A protein surface that mixes acidic, basic and oily side chains across strands and loops poses a chemical problem: a binder must cover the oily parts without stranding polar groups away from water. Here that surface belongs to a zinc-finger domain-containing protein from Sedimenticola, and the binder is an antibody Fv. None of these antibodies has been made or assayed, so structures and outcomes alike are predictions.

Target sequence: MTQPETQIEAPSKTVVTVTKADLPLTCPRADDPTTGLHPRVAIPLKNPGDEASCRYCRTRYRLVE

Starting antibody: VH: EVQLVESGGGLVQPGGSLRLSCAASGFTFINYDMNWVRQAPGKGLEWVGQIIIGVDGDTTHYAESVKGRFTISRDDSKNSLYLQMNSLKTEDTAVYYCARESWVNGNILDYWGQGTTVTVSS VL: DIVMTQTPLSLSVTPGQPASISCKSSQSLLSKEGFTELNWVLQKPGQSPQRLIYEASNRASGVPDRFSGSGSGTDFTLKISRVEAEDVGVYYCMQTLKLRTFGQGTKLEIK

A model of the two together, with the target as the first chain:
């Protein structure tokens, strides 16, 4: 239900889901441009359920089966 | 619970070598970048270096004061982080901490070990 | 190279009174992505460092709400609204924009 300050503790709804087909994963994605963005960095995911965030933009990724 | 335990410290003469280890447990080690930080007696914290997970292998960075003499490595099968220290100087005398880099809350060093002491003296 | 300068280097506070510690960086800590790469850690006597504040103003888990961080760009402040005996130790700011650099530390003592 609604929270007075917005539910700060629940940022997980912004998680980008990826699959094994997306590995090895980078941010930005290998097919995406880097113009005006941060350097391309590895996002280390191995097992389903793993989560990791980009050290620059804080985009959170989750590996699903 | 997350634990980091450093070992391998000791007394060594200038010009000598020493290898420190950091045993990690309570988290999925291969998903985390790791750092070494040191503290000379009575002094403040000094960042030593980091090992960052890469697409085609890990990348390391070092403070200028140790570049060329220290090498950071990791063995993911053993959940262990290493610091190889060569050409040691008296100014390398310090407590050495390993620290885990957060993936979820900025780039804070969120867990630290208890440290291992290196003494470089004649 | 980003230089971090803390003031004061030492602070003696009567229990229950506020404390304020300044940290200044030689260049802006605002990333291109809009995050402020300034953190605070605390080292209590005889202990290893522990996390305190991230992204300038966010308390790490378990940190009492009497601790607050503020600031942007190059000027940052850590405040303790009411100092308690357990708050003694050395407070460090740390930048994470380009590699990592600690400030010199501010020793907090109870008088």
């Amino acid at each position: 239900m609604t929270q007075p300050e917005t539910q700060i503790e629940a940022p997980s709804k912004t998680v980008v889901t990826v699959t094994k087909a997306d590995l090895p994963l980078t941010c930005p994605r290998a097919d995406d441009p880097t113009t005006g963005l941060h350097p391309r960095v590895a996002i280390p995911l191995k097992n389903p359920g793993d989560e990791a965030s980009c050290r620059y933009c804080r985009t959170r990724y989750r590996l699903v089966e | 619970e997350v634990q980091l335990v450093e070992s391998g410290g000791g007394l060594v003469q200038p010009g000598g070598s020493l290898r420190l280890s950091c045993a990690a447990s309570g988290f999925t080690f291969i998903n985390y970048d790791m750092n070494w930080v040191r503290q000379a007696p009575g002094k403040g914290l000094e960042w030593v270096g980091q090992i960052i997970i890469g697409v085609d292998g890990d990348t390391t960075h070092y403070a200028e004061s140790v570049k060329g003499r220290f090498t950071i490595s990791r063995d993911d099968s053993k959940n262990s982080l290493y610091l190889q220290m060569n050409s040691l100087k008296t100014e390398d005398t310090a407590v050495y901490y390993c620290a885990r880099e957060s993936w979820v809350n900025g780039n804070i060093l969120d867990y630290w070990g208890q440290g291992t002491t290196v003494t470089v003296s004649s | 190279d980003i230089v971090m300068t803390q003031t004061p280097l030492s602070l003696s506070v009567t229990p229950g009174q506020p404390a304020s510690i300044s940290c200044k960086s030689s260049q802006s800590l605002l990333s291109k992505e809009g995050f402020t790469e300034l953190n605070w850690v605390l080292q209590k006597p005889g202990q290893s460092p522990q996390r305190l504040i991230y992204e300038a103003s966010n308390r790490a888990s378990g940190v009492p709400d009497r601790f607050s961080g503020s600031g942007s760009g190059t000027d940052f402040t850590l405040k303790i609204s009411r100092v308690e005996a357990e708050d003694v130790g050395v407070y460090y700011c740390m930048q994470t924009l380009k590699l990592r650099t600690f400030g010199q530390g501010t020793k907090l003592e109870i008088k």

Numbering runs sequentially along each chain. Each round mutates the working design, the best so far, and is judged against it. The starting antibody fills that role first, although it cannot be placed reliably on the target.

Is predicted binding gained or reduced with heavy-chain Ile30 to Val? Neither; it is about unchanged. This CDR-H1 mutation removes one carbon, and the valine makes no lasting contact with the target. Isoleucine stays.

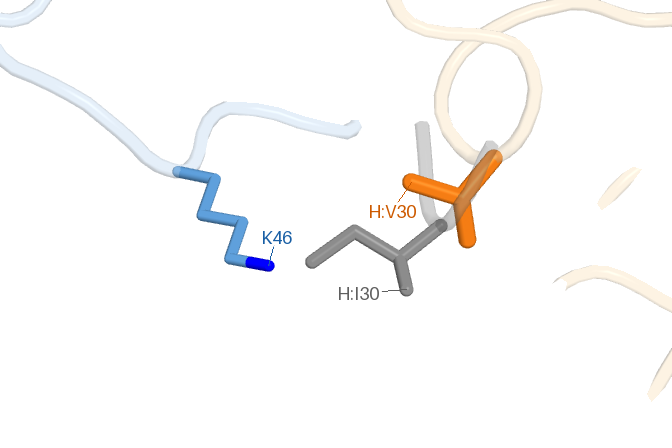
Heavy-chain Ile30 to Val beside target Lys46, with the old side chain gray, the new one orange and the target blue. Throughout, dashed lines are the polar contacts of just the one model drawn; the text counts only contacts that most of the models share.

What affinity change is expected from light-chain Lys32 to Arg together with Glu33 to Phe? None to speak of. The pair keeps a positive charge in CDR-L1 and trades an acid for an aromatic ring. The antibody's placement remains uncertain, and neither mutation is kept.

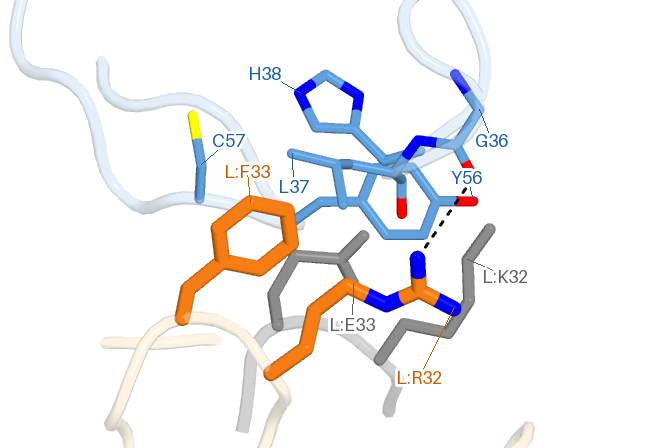
Light-chain Lys32 to Arg and Glu33 to Phe, with target Gly36, Leu37, His38, Tyr56 and Cys57.

Is the variant with heavy-chain Asp33 to Gly and Gly106 to Gln better, worse or tied? Tied, as modelled. CDR-H1 loses a charge and CDR-H3 gains an amide, but there are no trustworthy contacts to compare. The working design stands.

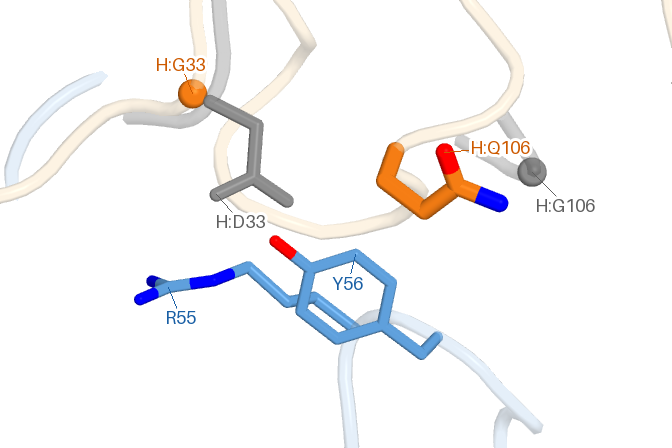
Heavy-chain Asp33 to Gly and Gly106 to Gln near target Arg55 and Tyr56, with the old binder overlaid on the new pose.

Does heavy-chain Val104 to Gln give the target a stronger partner? No, a roughly equivalent one is predicted. A longer, polar side chain in CDR-H3 leaves the binding geometry unresolved, so valine remains.

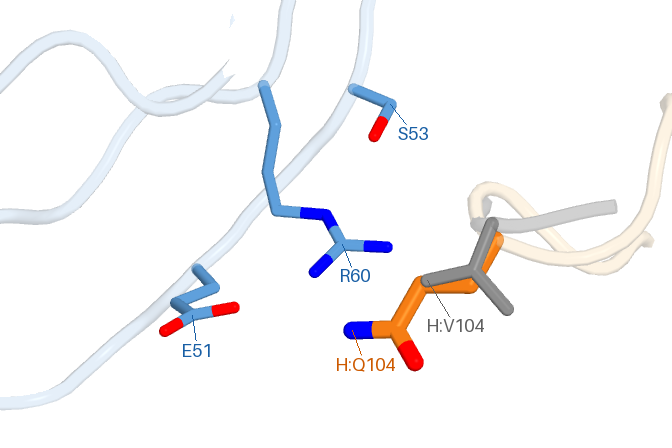
Heavy-chain Val104 to Gln, with target Glu51, Ser53 and Arg60.

Is heavy-chain Val104 to Ile, combined with light-chain Glu33 to Phe, an upgrade? No, the prediction is more of a sidegrade. Adding nonpolar surface to both CDR-H3 and CDR-L1 yields no dependable pose, and both mutations are dropped.

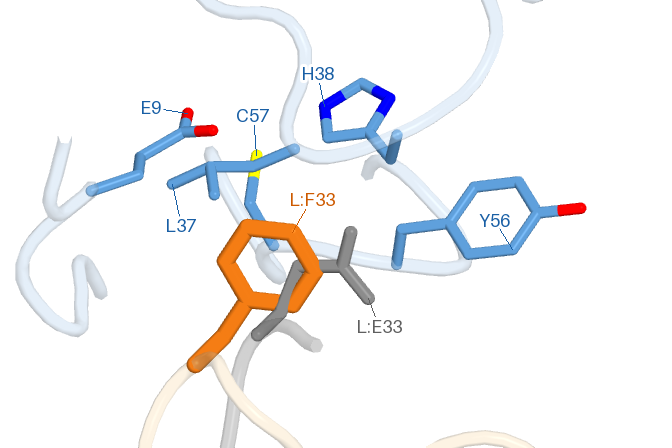
Light-chain Glu33 to Phe, with target Glu9, Leu37, His38, Tyr56 and Cys57.

Would you estimate that heavy-chain Asp33 to Lys strengthens, weakens or preserves binding? It weakens binding, by the computed estimate. The mutation reverses a CDR-H1 charge, but neither version is placed well enough for contacts to explain the loss. Aspartate stays.

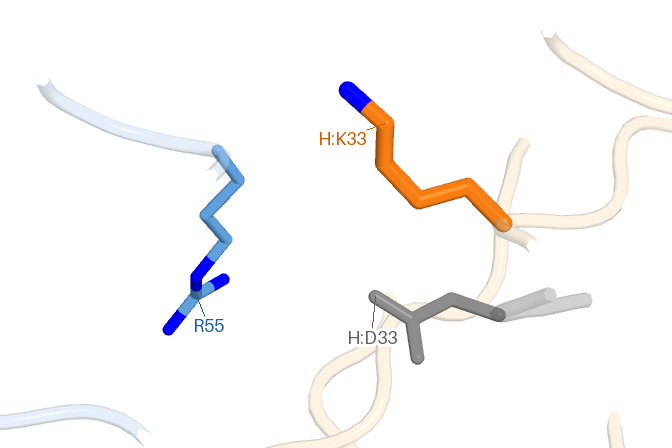
Heavy-chain Asp33 to Lys, with target Arg55.

Is binding gained or reduced with heavy-chain Gly106 to Glu plus light-chain Glu55 to Asp? Neither; predicted binding hardly moves. CDR-H3 acquires an acid while one in CDR-L2 gets shorter. The interface is still undefined, and the pair is set aside.

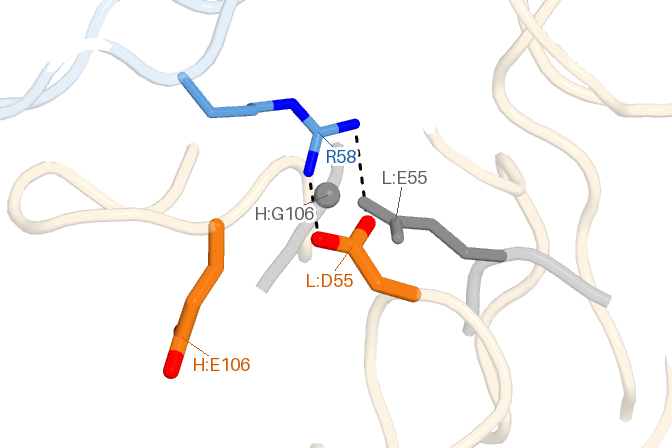
Heavy-chain Gly106 to Glu and light-chain Glu55 to Asp, with target Arg58.

What is the expected affinity change for heavy-chain Asn107 to Asp with light-chain Glu55 to Gln? A decrease. In effect, a negative charge moves from CDR-L2 to CDR-H3 with little change in shape. No reliable contacts or separate variants show which mutation is responsible, and both are discarded.

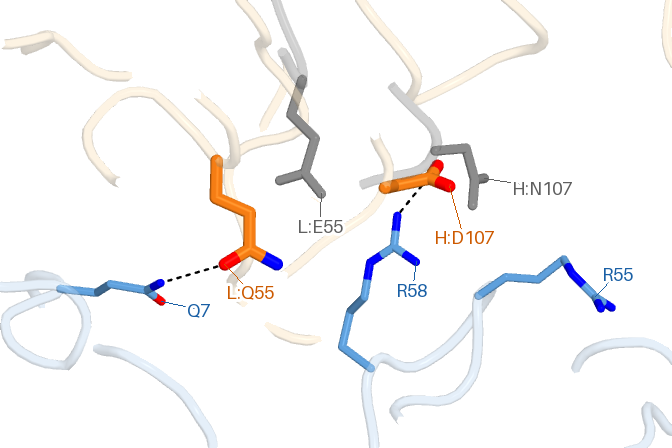
Heavy-chain Asn107 to Asp and light-chain Glu55 to Gln, with target Gln7, Arg55 and Arg58.

Would you call heavy-chain Gly106 to Asp better, worse or a tie? Worse, according to the prediction, so glycine remains. The pose is too uncertain to supply a reason. Glutamate at this CDR-H3 position was part of a tied pair, which cautions against blaming charge alone.

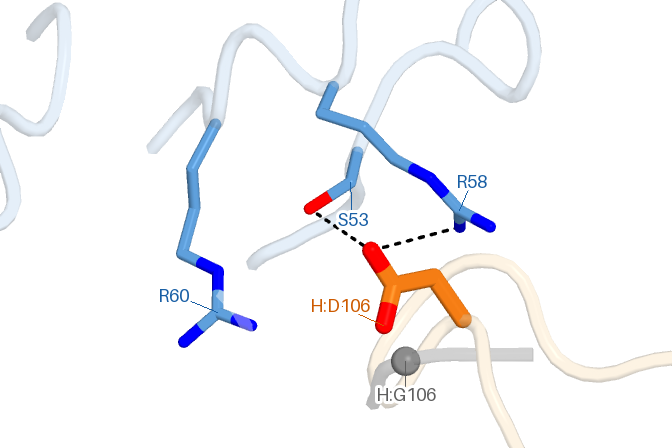
Heavy-chain Gly106 to Asp near target Ser53, Arg58 and Arg60, with the old binder overlaid on the new pose.

Do heavy-chain Trp103 to Ser and light-chain Glu33 to Phe give the target a stronger partner? Yes, a far stronger one is predicted, and it becomes the working design. An antibody that had no settled position now has a defined interface. In CDR-H3, heavy-chain Ser103 hydrogen-bonds to the backbone of target Glu51, rests against target Ala52 and pairs backbone to backbone with target Ser53. In CDR-L1, light-chain Phe33 nestles against target Leu37, His38, Tyr56 and Cys57.

That largely nonpolar patch plausibly suits a ring better than a carboxylate. Yet the same phenylalanine appeared in two tied variants that retained the tryptophan, which suggests that the bulky indole kept CDR-H3 from reaching the target strand. Neither mutation is tried alone, so the credit belongs to the pair.

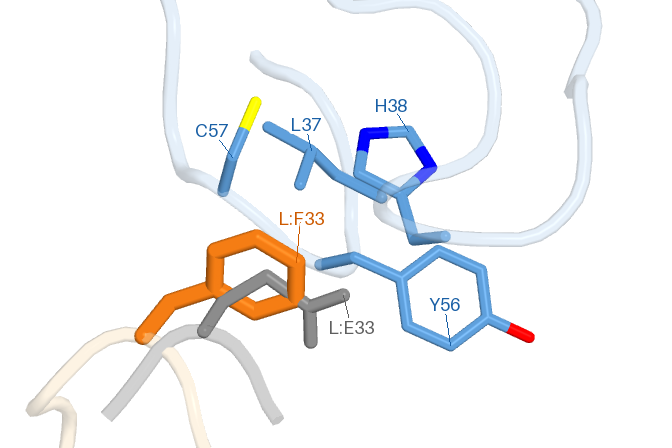
Light-chain Glu33 to Phe, with target Leu37, His38, Tyr56 and Cys57.

Is heavy-chain Gly54 to Phe an upgrade? No, it is a large predicted downgrade. The CDR-H2 glycine only grazes target Ala42, but with phenylalanine the whole antibody loses its reliable placement. There may be no room for a ring, or the loop may need backbone angles that glycine adopts easily. Glycine is retained.

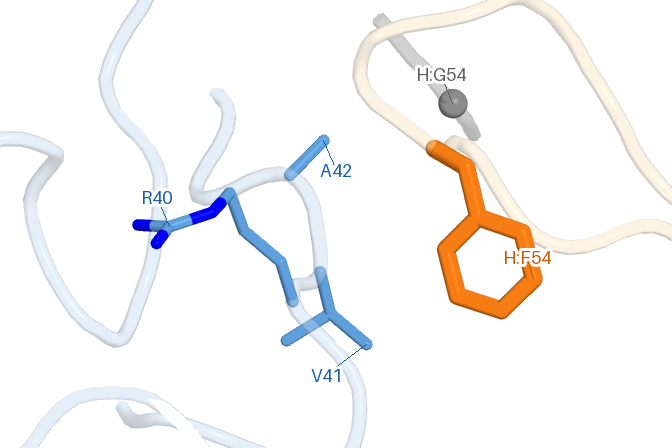
Heavy-chain Gly54 to Phe near target Arg40, Val41 and Ala42, with the variant overlaid on the earlier design's pose.

Does heavy-chain Ile30 to Ser strengthen, weaken or preserve binding? It strengthens binding, by the modelled estimate, and is carried forward. Isoleucine lies against target Lys46, whereas serine just brushes target Pro44 and Lys46. Next door, however, heavy-chain Asn31 gains packing against that proline. A small polar residue may let CDR-H1 settle more favorably, even while making less contact itself.

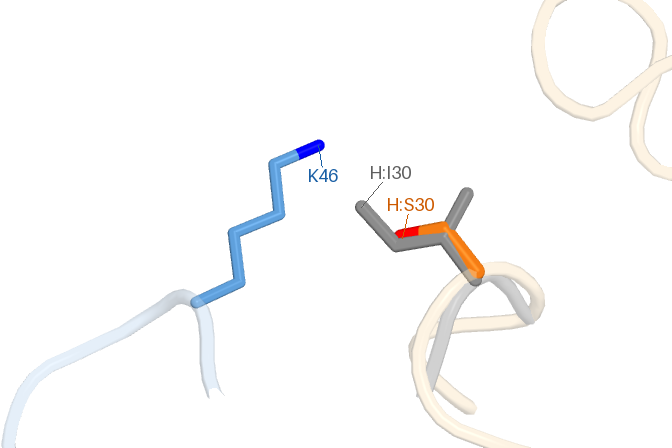
Heavy-chain Ile30 to Ser near target Lys46, with the old binder overlaid on the new pose.

Is binding gained or reduced with heavy-chain Val104 to Asn? Gained, in the prediction, and asparagine joins the working design. Valine simply leans on target Glu51, Ala52 and Arg60. Asparagine still packs against the latter two, while hydrogen-bonding to the backbone of target Glu51 and Ser53 and to that serine's side chain. Its own backbone bonds to target Arg60. Heavy-chain Ser103 adjusts, giving up target Ala52 and its backbone pairing in exchange for packing against target Ser53 and a side-chain bond to that residue's backbone.

An amide can satisfy polar groups on a strand as valine cannot, which probably explains the gain. Glutamine brought no benefit here earlier, but it is longer and was tried in an antibody with no settled pose.

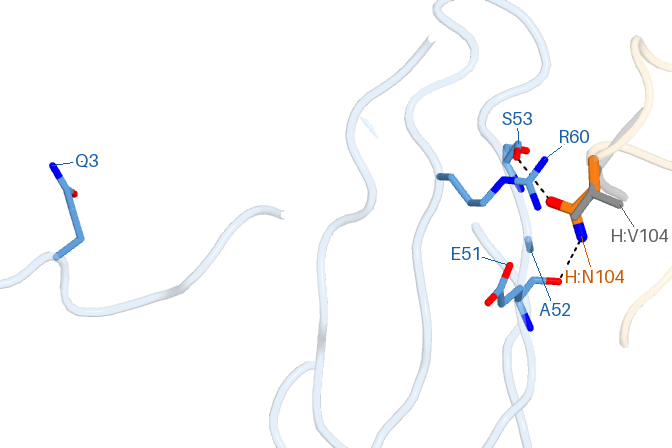
Heavy-chain Val104 to Asn, with target Gln3, Glu51, Ala52, Ser53 and Arg60.

What affinity change is expected for heavy-chain Ile108 to Gly? An increase, and the mutation is kept. Neither residue touches the target consistently, so the effect seems indirect. Heavy-chain Ser103 returns to backbone pairing with target Ser53, surrendering the contacts it just acquired, and heavy-chain Asn104 gains a hydrogen bond to the side chain of target Glu51. Meanwhile, heavy-chain Glu101 loses a salt bridge to target Arg55. Glycine may free CDR-H3 to fit the strand well enough to outweigh that loss.

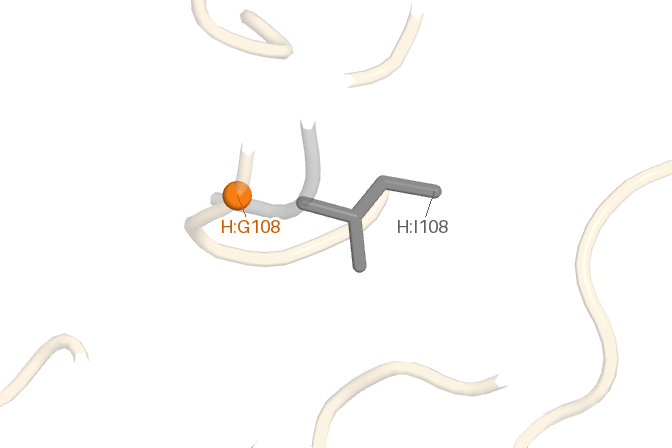
Heavy-chain Ile108 to Gly, with no target residue near enough to draw.

Is heavy-chain Asn107 to Gln better, worse or a tie? Far worse, as computed, so asparagine stays. This CDR-H3 asparagine lies against target Arg55 and hydrogen-bonds to its backbone, while glutamine holds no steady contact. Heavy-chain Val55 also loses target Pro24, and heavy-chain Asn104 loses its bond to target Glu51. New contacts, from heavy-chain Ser103 to target Ala52 and from the backbone of heavy-chain Asn105 to target Ser53 and Arg58, evidently do not compensate. The extra methylene probably carries the amide past its partner.

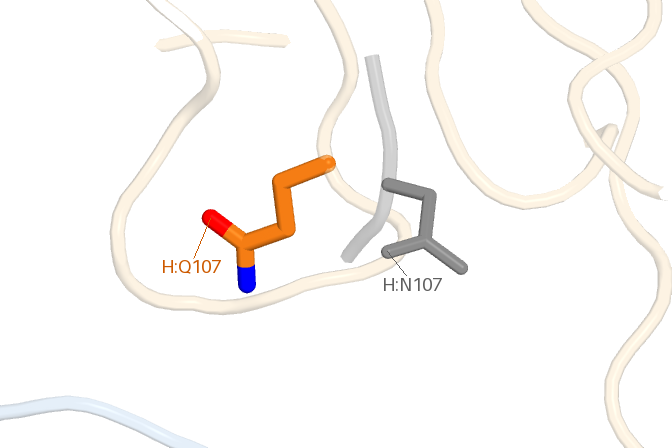
Heavy-chain Asn107 to Gln, with the old binder overlaid on the new pose and no target residue near enough to draw.

The best design of the series therefore carries heavy-chain Ile30 to Ser, Trp103 to Ser, Val104 to Asn and Ile108 to Gly, along with light-chain Glu33 to Phe. It is predicted to bind far better than the starting antibody, and its interface is modelled with confidence.

Its sequence: VH: EVQLVESGGGLVQPGGSLRLSCAASGFTFSNYDMNWVRQAPGKGLEWVGQIIIGVDGDTTHYAESVKGRFTISRDDSKNSLYLQMNSLKTEDTAVYYCARESSNNGNGLDYWGQGTTVTVSS VL: DIVMTQTPLSLSVTPGQPASISCKSSQSLLSKFGFTELNWVLQKPGQSPQRLIYEASNRASGVPDRFSGSGSGTDFTLKISRVEAEDVGVYYCMQTLKLRTFGQGTKLEIK

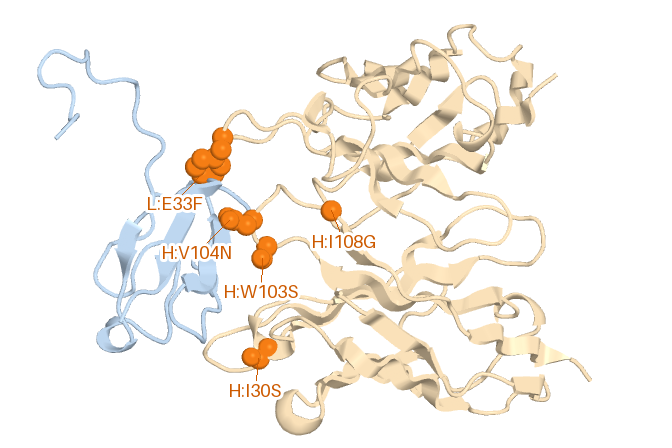
The final complex, with the target pale blue, the antibody pale orange and side chains that differ from the start as orange spheres.

Against this target, the predictions favor compact polar residues in CDR-H3. Heavy-chain Ser103 pairs with the backbone of target Ser53, heavy-chain Asn104 hydrogen-bonds to target Glu51 and Arg60, and heavy-chain Asn107 reaches the backbone of target Arg55. Alongside these they favor an aromatic ring, light-chain Phe33, on the patch formed by target Leu37, His38, Tyr56 and Cys57.

The favored design also surrounds target Arg58 with salt bridges from light-chain Glu37 and Glu55 and packing from light-chain Phe35. Small polar heavy-chain Thr28 and Asn31 engage the target stretch from Pro44 to Asp50. Branched nonpolar residues complete the interface, with heavy-chain Ile52 on target Arg55, heavy-chain Ile53 on target Pro44, and heavy-chain Val55 on target Pro24, Thr26 and Ala42. No round tests these supporting residues individually.

Where direct contact is faint or absent, the predictions prefer the small heavy-chain residues Ser30, Gly54 and Gly108. Within the heavy chain they argue most firmly against a ring at position 54 and a longer amide at 107, and more tentatively against tryptophan at 103, lysine at 33 and aspartate at 106.